A minibinder against a MSMEG_0570 family protein

The binder covers a surface where two helical stretches of the target and the loop between them lie beside its N-terminus and a short piece of strand. The target is a MSMEG_0570 family nitrogen starvation response protein from Roseobacteraceae, and the binder has 67 residues. Every structure and binding outcome here is computed rather than measured.

Target sequence: MPEVHFRIRWPDGAVEQCYSPSSVISQYLSAGRDYPIADFMDRTRKALTQASKRVEQIYGHPCSLALGQVRKLEQRYANGSFADTAVVACLEMSPTPHTGARS

Starting binder: DEDADDEDLSPEERREFAISYYHSLRDHLEGYMRSGNAEYFARDEMFRQDWEVLQRLAREIEELLNA

Predicted starting complex, target first:
Amino acid sequence: MPEVHFRIRWPDGAVEQCYSPSSVISQYLSAGRDYPIADFMDRTRKALTQASKRVEQIYGHPCSLALGQVRKLEQRYANGSFADTAVVACLEMSPTPHTGARS
Amino acid sequence: DEDADDEDLSPEERREFAISYYHSLRDHLEGYMRSGNAEYFARDEMFRQDWEVLQRLAREIEELLNA
Repeated sequence: MPEVHFRIRWPDGAVEQCYSPSSVISQYLSAGRDYPIADFMDRTRKALTQASKRVEQIYGHPCSLALGQVRKLEQRYANGSFADTAVVACLEMSPTPHTGARS
Repeated sequence: DEDADDEDLSPEERREFAISYYHSLRDHLEGYMRSGNAEYFARDEMFRQDWEVLQRLAREIEELLNA
């Protein structure tokens, strides 16, 4: 269950480096793809919440890094006044998905 | 995705995660302290929880290395 860093580009061109404590985010996002912003928000909320719950189950507390990442994305979304059709690009994901993900 | 469905971690997977997460969490807490918010961190419940998790991770890693 390796940690994943991913880079995104907001509809206004701003680039953000993001973090997930679990590779579950790779099930929701792929590098090189664009997502409508509402869909992006839904995917990242689900992925980061799952990642935080996994950490909590093992270590007794939610993952502040995962919850902080969600908070940053929500604040950017709320402050950005983006159209519903605006897209967020997933630019990069590291480490790359495990070998089984290609299947 | 075979690995994507695994909710339970093997001992090896847990060890690998504990080491990786320890470093990420430690870097996060060091960054928090350097940000100039030091006067607030003693009252920050999230900081106290993160510190407790860091101590648990350190103990888990030590136990795995001694086994």

At the start, the binder's helix 1 reaches from target Met1 and Glu3 across to Leu65, while helix 3 lies along target Tyr59, His61 and Ser64. Each trial mutates the best design so far, called the parent sequence. Mutated residues always belong to the binder, and the residues they touch belong to the target.

Trial 1 makes D1G and Q49G. Asp1 has no stable partner, while Gln49 in helix 3 rests against His61. The prediction is a better binder, and both mutations enter the parent sequence. Gly49 hardly reaches His61, and Gly1 stays free. Binder Phe17 gains target Glu3, while binder Arg14 and Met46 lose target Ile58 and Ser64, respectively. These contacts do not explain the gain.

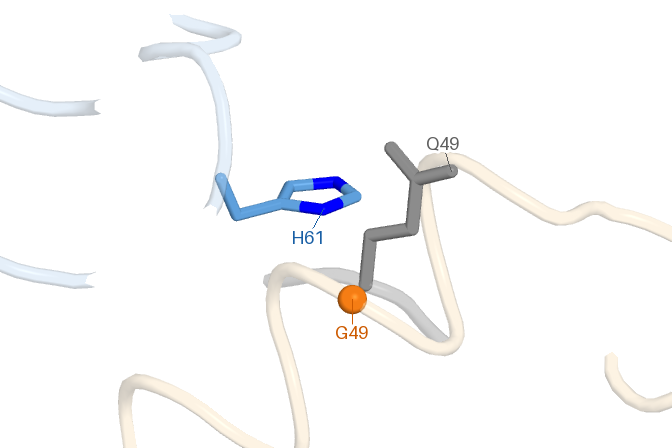
Q49G beside target His61, with the old side chain gray, the new one orange and target residues blue. Here and below, any dashes link polar atoms that lie close in one sampled model; some don't hold up in repeat predictions, and the text doesn't count them.

Trial 2 combines A18W, H28S and G49H. In helix 1, Ala18 grazes Tyr59 and His28 lies against Ser64 and Leu65; Gly49 is near His61. In this model, the mutations appear to leave the binder far worse at binding. No reliable pose emerges. Tryptophan may crowd Tyr59, or serine may be too short to replace the ring.

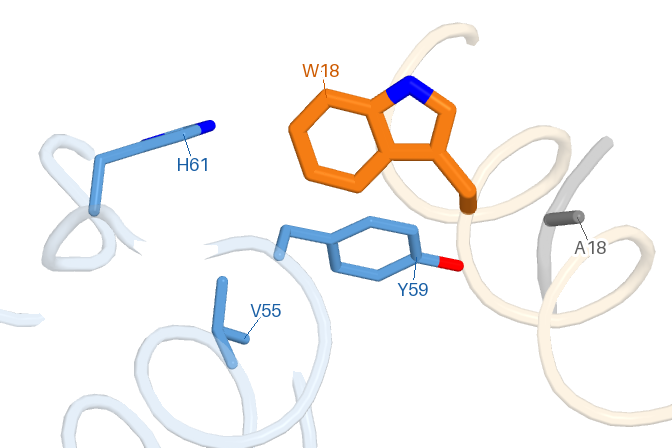
A18W with target Val55, Tyr59 and His61.

Trial 3 makes E7Q, S20H and L57Y. Loop residue Glu7 brushes Arg54, Ser20 in helix 1 hydrogen-bonds to Glu3, and Leu57 in helix 3 leans on Tyr59. Afterward, the binder is predicted to hold on far more loosely than the parent sequence. Its placement is uncertain, perhaps because rings do not fit where serine and leucine sit.

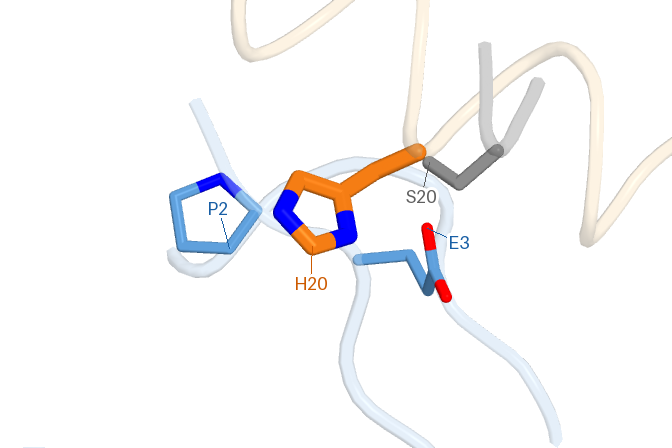
S20H with target Pro2 and Glu3.

Trial 4 tests E2R, F17Y and G49S. Glu2 is free, Phe17 in helix 1 touches Met1, Pro2, Glu3 and Tyr59, and Gly49 skims His61. Checked computationally, this looks like a wash. Tyr17 hydrogen-bonds to the Pro21 backbone, and Ser49 and binder Glu52 bond to His61. The new bonds may only repay the cost of taking polar groups out of water.

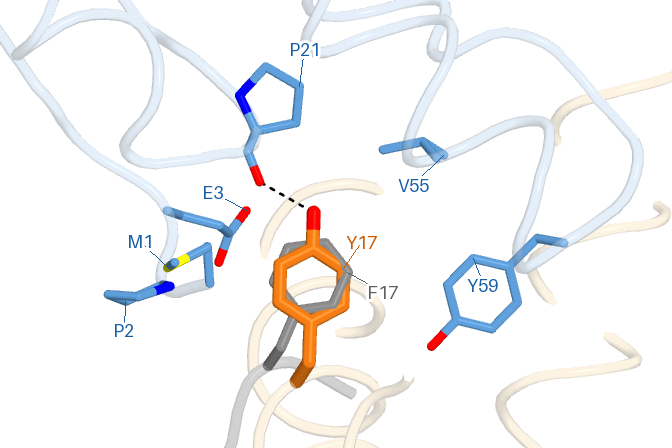
F17Y with target Met1, Glu3, Pro21 and Tyr59.

Trial 5 changes helix 3 with M46F, V53F and R56V. Met46 contacts His61 through packing and a backbone hydrogen bond, Val53 sits against Tyr59 and His61, and Arg56 lies along Tyr59 and bonds to the Ile58 backbone. The predicted outcome is a large loss of affinity, with no dependable pose. The phenylalanines may overfill this face.

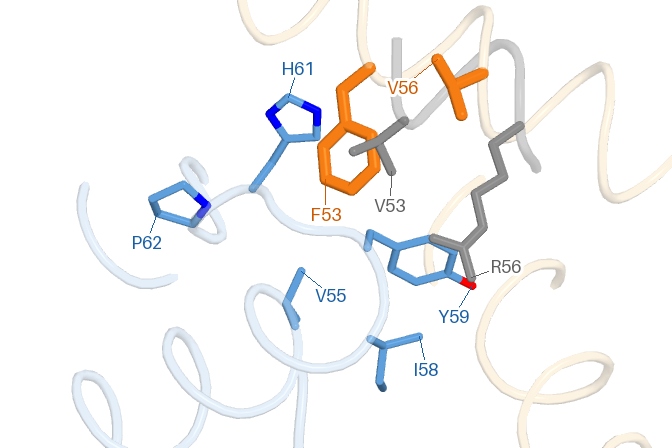
V53F and R56V with target Ile58, Tyr59 and His61.

Trial 6 makes E2P, H28Y and E52A. Only His28 has steady partners, Ser64 and Leu65. The prediction is a far better binder, and all three mutations carry forward. Tyr28 keeps the same partners, while the other two positions stay off the target. A larger ring may cover Leu65 better, and alanine may stabilize helix 3, but the trial cannot separate these effects.

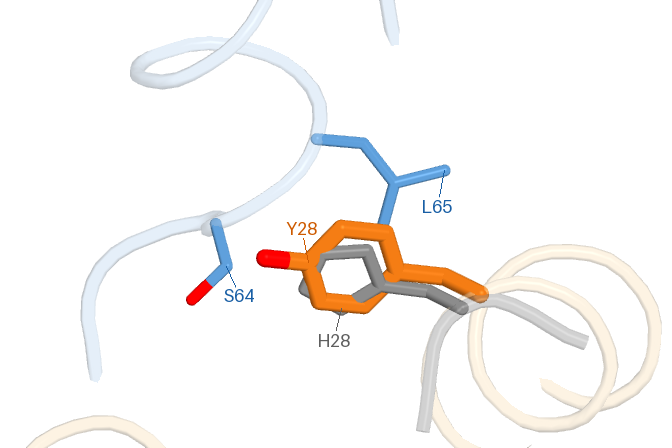
H28Y with target Ser64 and Leu65.

Trial 7 pairs A18H with D50E. Ala18 grazes Tyr59, and Asp50 in helix 3 hydrogen-bonds to His61 and Ser64. The modelled binder appears far worse at binding. His18 bonds to Tyr59 and Glu50 to Ser64, but the pose shifts, position 50 loses its bonds to His61, and binder Arg56 releases the Ile58 backbone. The longer side chains probably push the helices out of place.

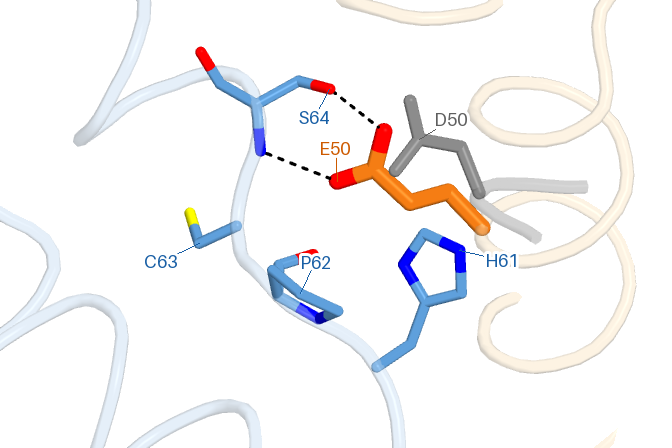
D50E with target His61, Pro62, Cys63 and Ser64.

Trial 8 makes L9Q, R14Y and Y28D. Loop residue Leu9 touches Met1, Arg14 in helix 1 just reaches Ile58, and Tyr28 covers Ser64 and Leu65. The binder is then expected to hold on more loosely than the parent sequence. Tyr14 settles against Ile58, but Gln9 only brushes Met1 and Arg54, and Asp28 loses Ser64. A charged group beside nonpolar Leu65 is a plausible cost.

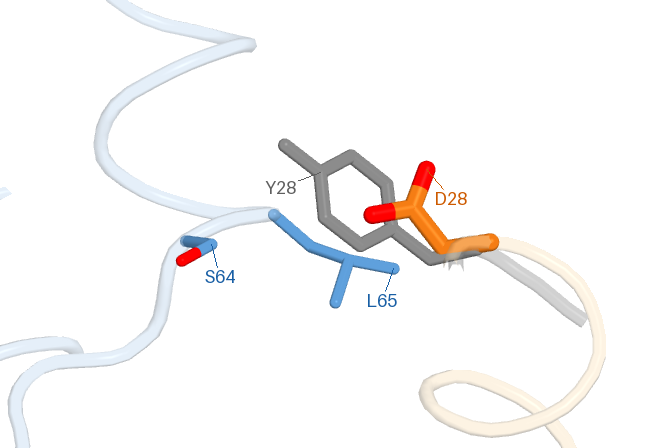
Y28D with target Ser64 and Leu65.

Trial 9 combines S20A, V53A and E60L. Ser20 bonds to Glu3, Val53 meets Tyr59 and His61, and Glu60 in helix 3 skims Tyr59. By computation, this looks like a large downgrade, and no trustworthy pose remains. Alanine lacks both serine's hydroxyl and valine's branches, so either loss could matter.

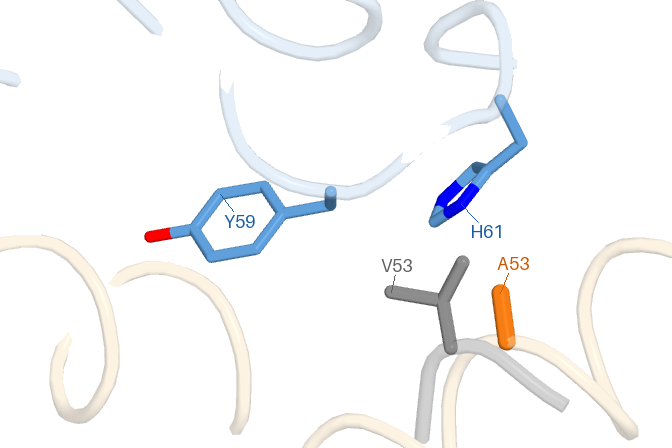
V53A with target Tyr59 and His61.

Trial 10 tests E7H, M46T and E60L. Glu7 and Glu60 lightly touch Gln57 and Tyr59, respectively, and Met46 holds His61. Predicted affinity falls sharply. Thr46 leaves His61 and merely grazes Ser64. Binder Asp50 also loses its backbone bond to His61, and binder Arg56 its bond to Ile58. Short, branched threonine may be unable to support this network.

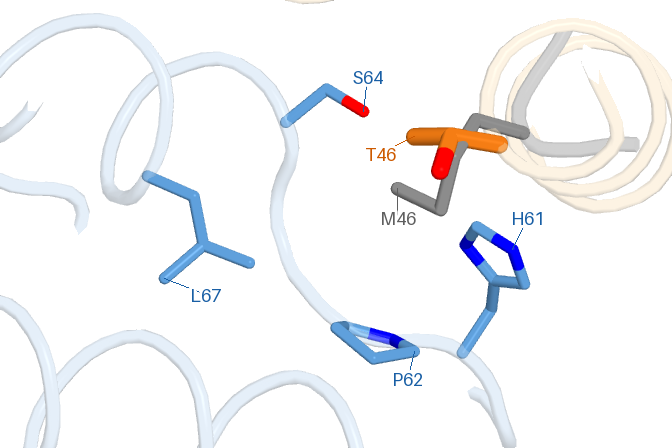
M46T with target His61, Pro62 and Ser64.

Trial 11 makes R56L and E60I. Arg56 bonds to the Ile58 backbone and lies against Tyr59, which Glu60 scarcely reaches. The prediction is essentially no change in binding, so the parent sequence stays. Both new residues only skim Tyr59. Binder Asp5 gains a backbone bond to target Arg54, and binder Tyr21 meets Tyr59, possibly offsetting the lost arginine contacts.

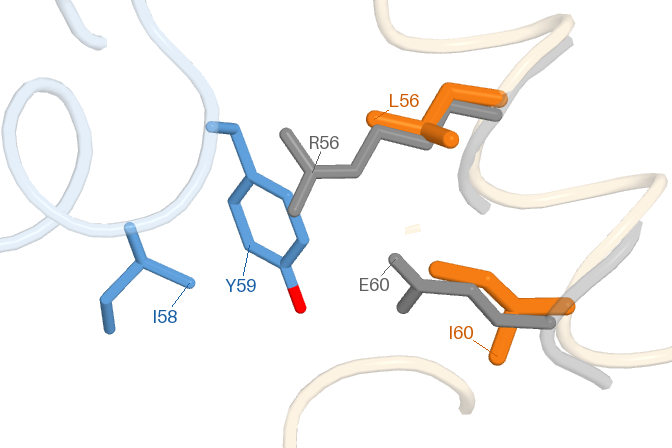
R56L and E60I with target Ile58 and Tyr59.

Trial 12 combines A18Y, M46Y and R56M. Ala18 is near Tyr59, Met46 holds His61, and Arg56 contacts Ile58 and Tyr59. In this model, binding appears far worse, and the pose is unresolved. Since Arg56 seems replaceable in trial 11, crowding by the new rings is the likelier cause.

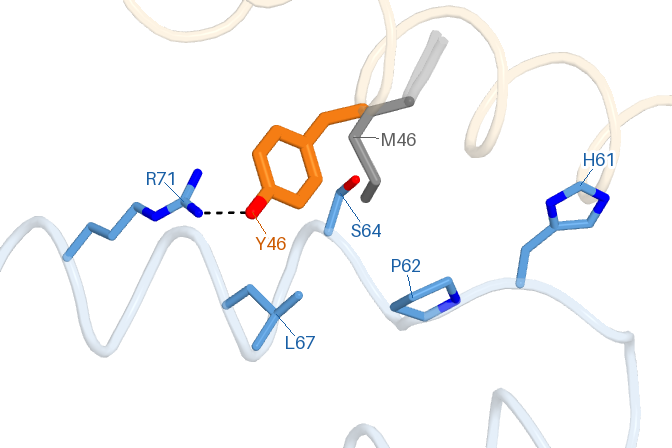
M46Y with target His61, Pro62, Ser64 and Leu67.

Trial 13 makes Y21R, E45D and M46V. Tyr21 in helix 1 rests on Val55 and Cys63, while in helix 3 Glu45 brushes His61 and Met46 grips it. The binder is predicted to hold on far more loosely than the parent sequence, with no reliable placement. Arginine may bring charge into a nonpolar patch, and valine may lack methionine's reach.

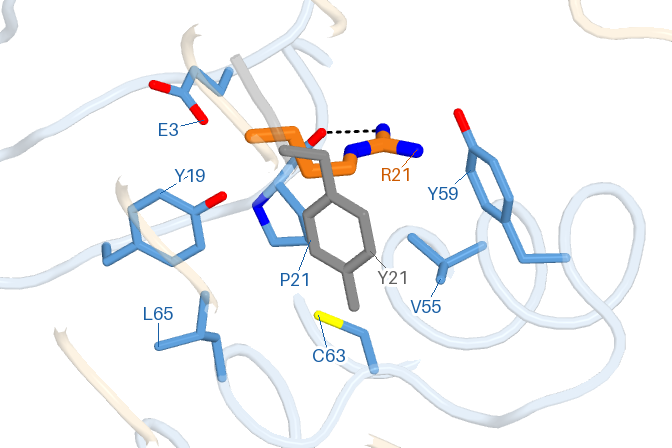
Y21R with target Val55, Tyr59 and Cys63.

Trial 14 changes helix 3 with E45P, F47R and R56Q. Glu45 brushes His61, Phe47 has no lasting partner, and Arg56 contacts Ile58 and Tyr59. Checked computationally, this looks like an upgrade, and all three join the parent sequence. Arg47 hydrogen-bonds to Ser64, Pro45 remains marginal, and Gln56 only grazes Tyr59. Arginine's reach to Ser64 may explain the gain, though it is not tested alone.

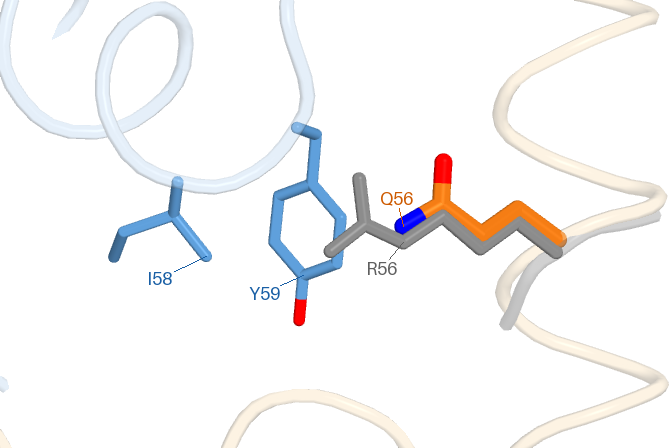
R56Q with target Ile58 and Tyr59.

Trial 15 tests L9E, F17Y and L57Q. Leu9 touches Met1, Phe17 spans Met1, Glu3, Pro21 and Tyr59, and Leu57 leans on Tyr59. The predicted outcome is a large loss of affinity. Glu9 nearly leaves Met1, Tyr17 bonds to the Pro21 backbone but loses Tyr59, and Gln57 still meets Tyr59. Because F17Y is tolerated in trial 4, suspicion falls on the polar replacements for leucine.

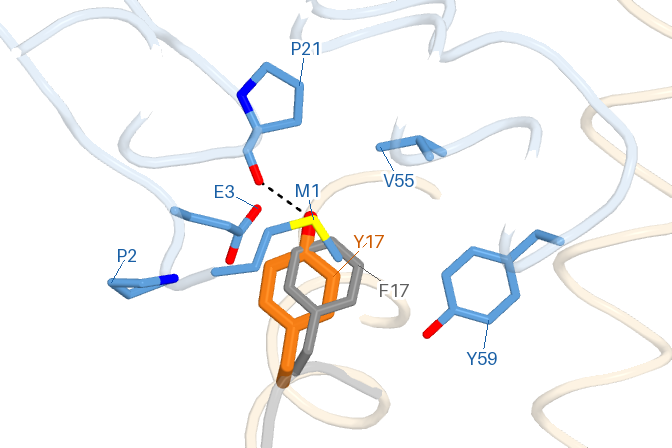
F17Y with target Met1, Pro2, Glu3, Pro21 and Tyr59.

Trial 16 pairs E7F with Y28E. Glu7 brushes Arg54, and Tyr28 covers Ser64 and Leu65. The prediction is a worse binder. Phe7 finds no stable partner, and Glu28 keeps only Leu65. This echoes trial 8 and suggests that an acid is a poor substitute for the ring.

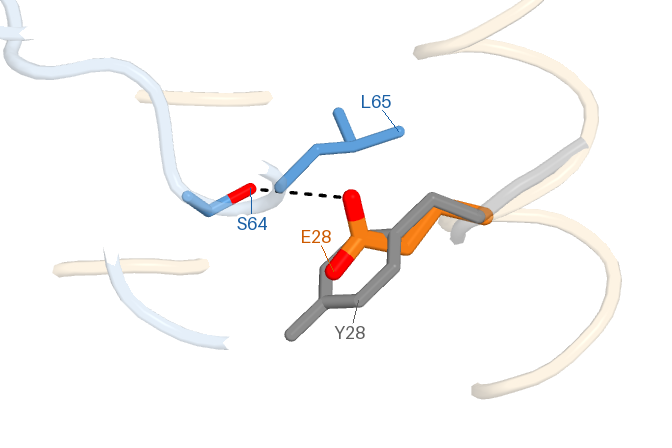
Y28E with target Ser64 and Leu65.

Trial 17 makes L9M, L25M and E60K. Leu9 rests on Met1, Leu25 in helix 1 grazes Leu65, and Glu60 skims Tyr59. The mutations appear to leave modelled binding far worse. Met25 settles against Leu65, but Met9 drifts toward Arg54 and Ile58, Lys60 has no steady partner, and binder Phe17 loses Met1. Uncovering target Met1 may be the main cost.

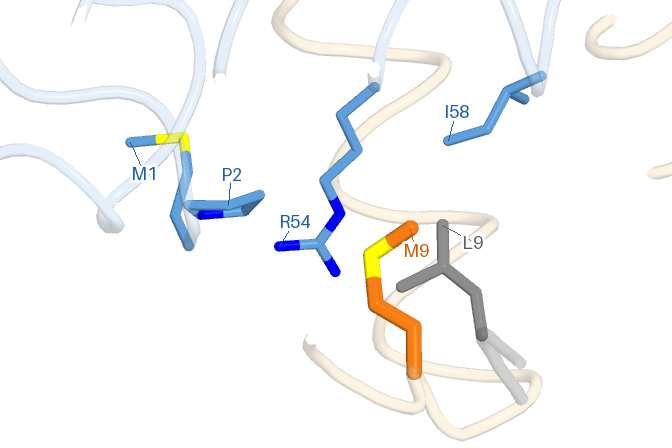
L9M with target Met1, Arg54 and Ile58.

The best design comes from trial 14 and is predicted to bind far better than the start. It carries D1G, E2P, H28Y, E45P, F47R, Q49G, E52A and R56Q.

Final binder: GPDADDEDLSPEERREFAISYYHSLRDYLEGYMRSGNAEYFARDPMRRGDWAVLQQLAREIEELLNA

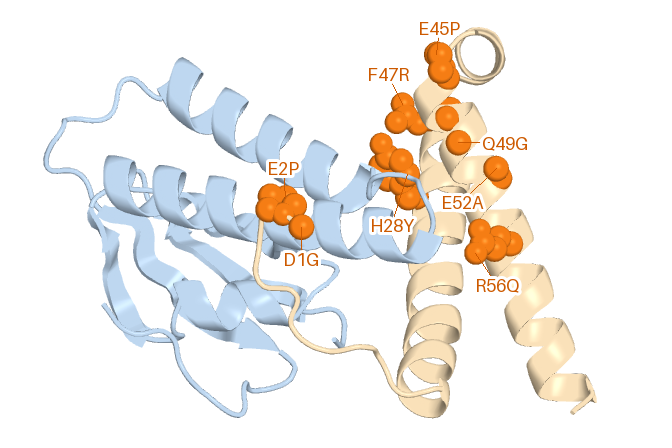
The final complex, with the target pale blue, the binder pale orange and side chains that differ from the start as orange spheres.

The predictions favor aromatic residues along the binder's helix 1: Phe17 over target Met1 and Tyr59, Tyr21 on target Val55 and Cys63, and Tyr28 on target Ser64 and Leu65. Small hydroxyl-bearing binder residues, Ser20 and Ser24, bond to target Glu3, and binder Leu9 helps cover Met1. On helix 3, they favor nonpolar Met46, Val53 and Leu57 around target Tyr59 and His61, with short Asp50 bonding to His61 and Ser64, and Arg47 reaching Ser64. Binder position 56 appears more forgiving.

In the binder, the predictions argue against rings at 18, 20, 46 and 53, shortening 46 or 53, acids at 28, charge at 21, lengthening Asp50, and polar replacements for Leu9 and Leu57. Every trial changes several residues, so each of these preferences remains an inference.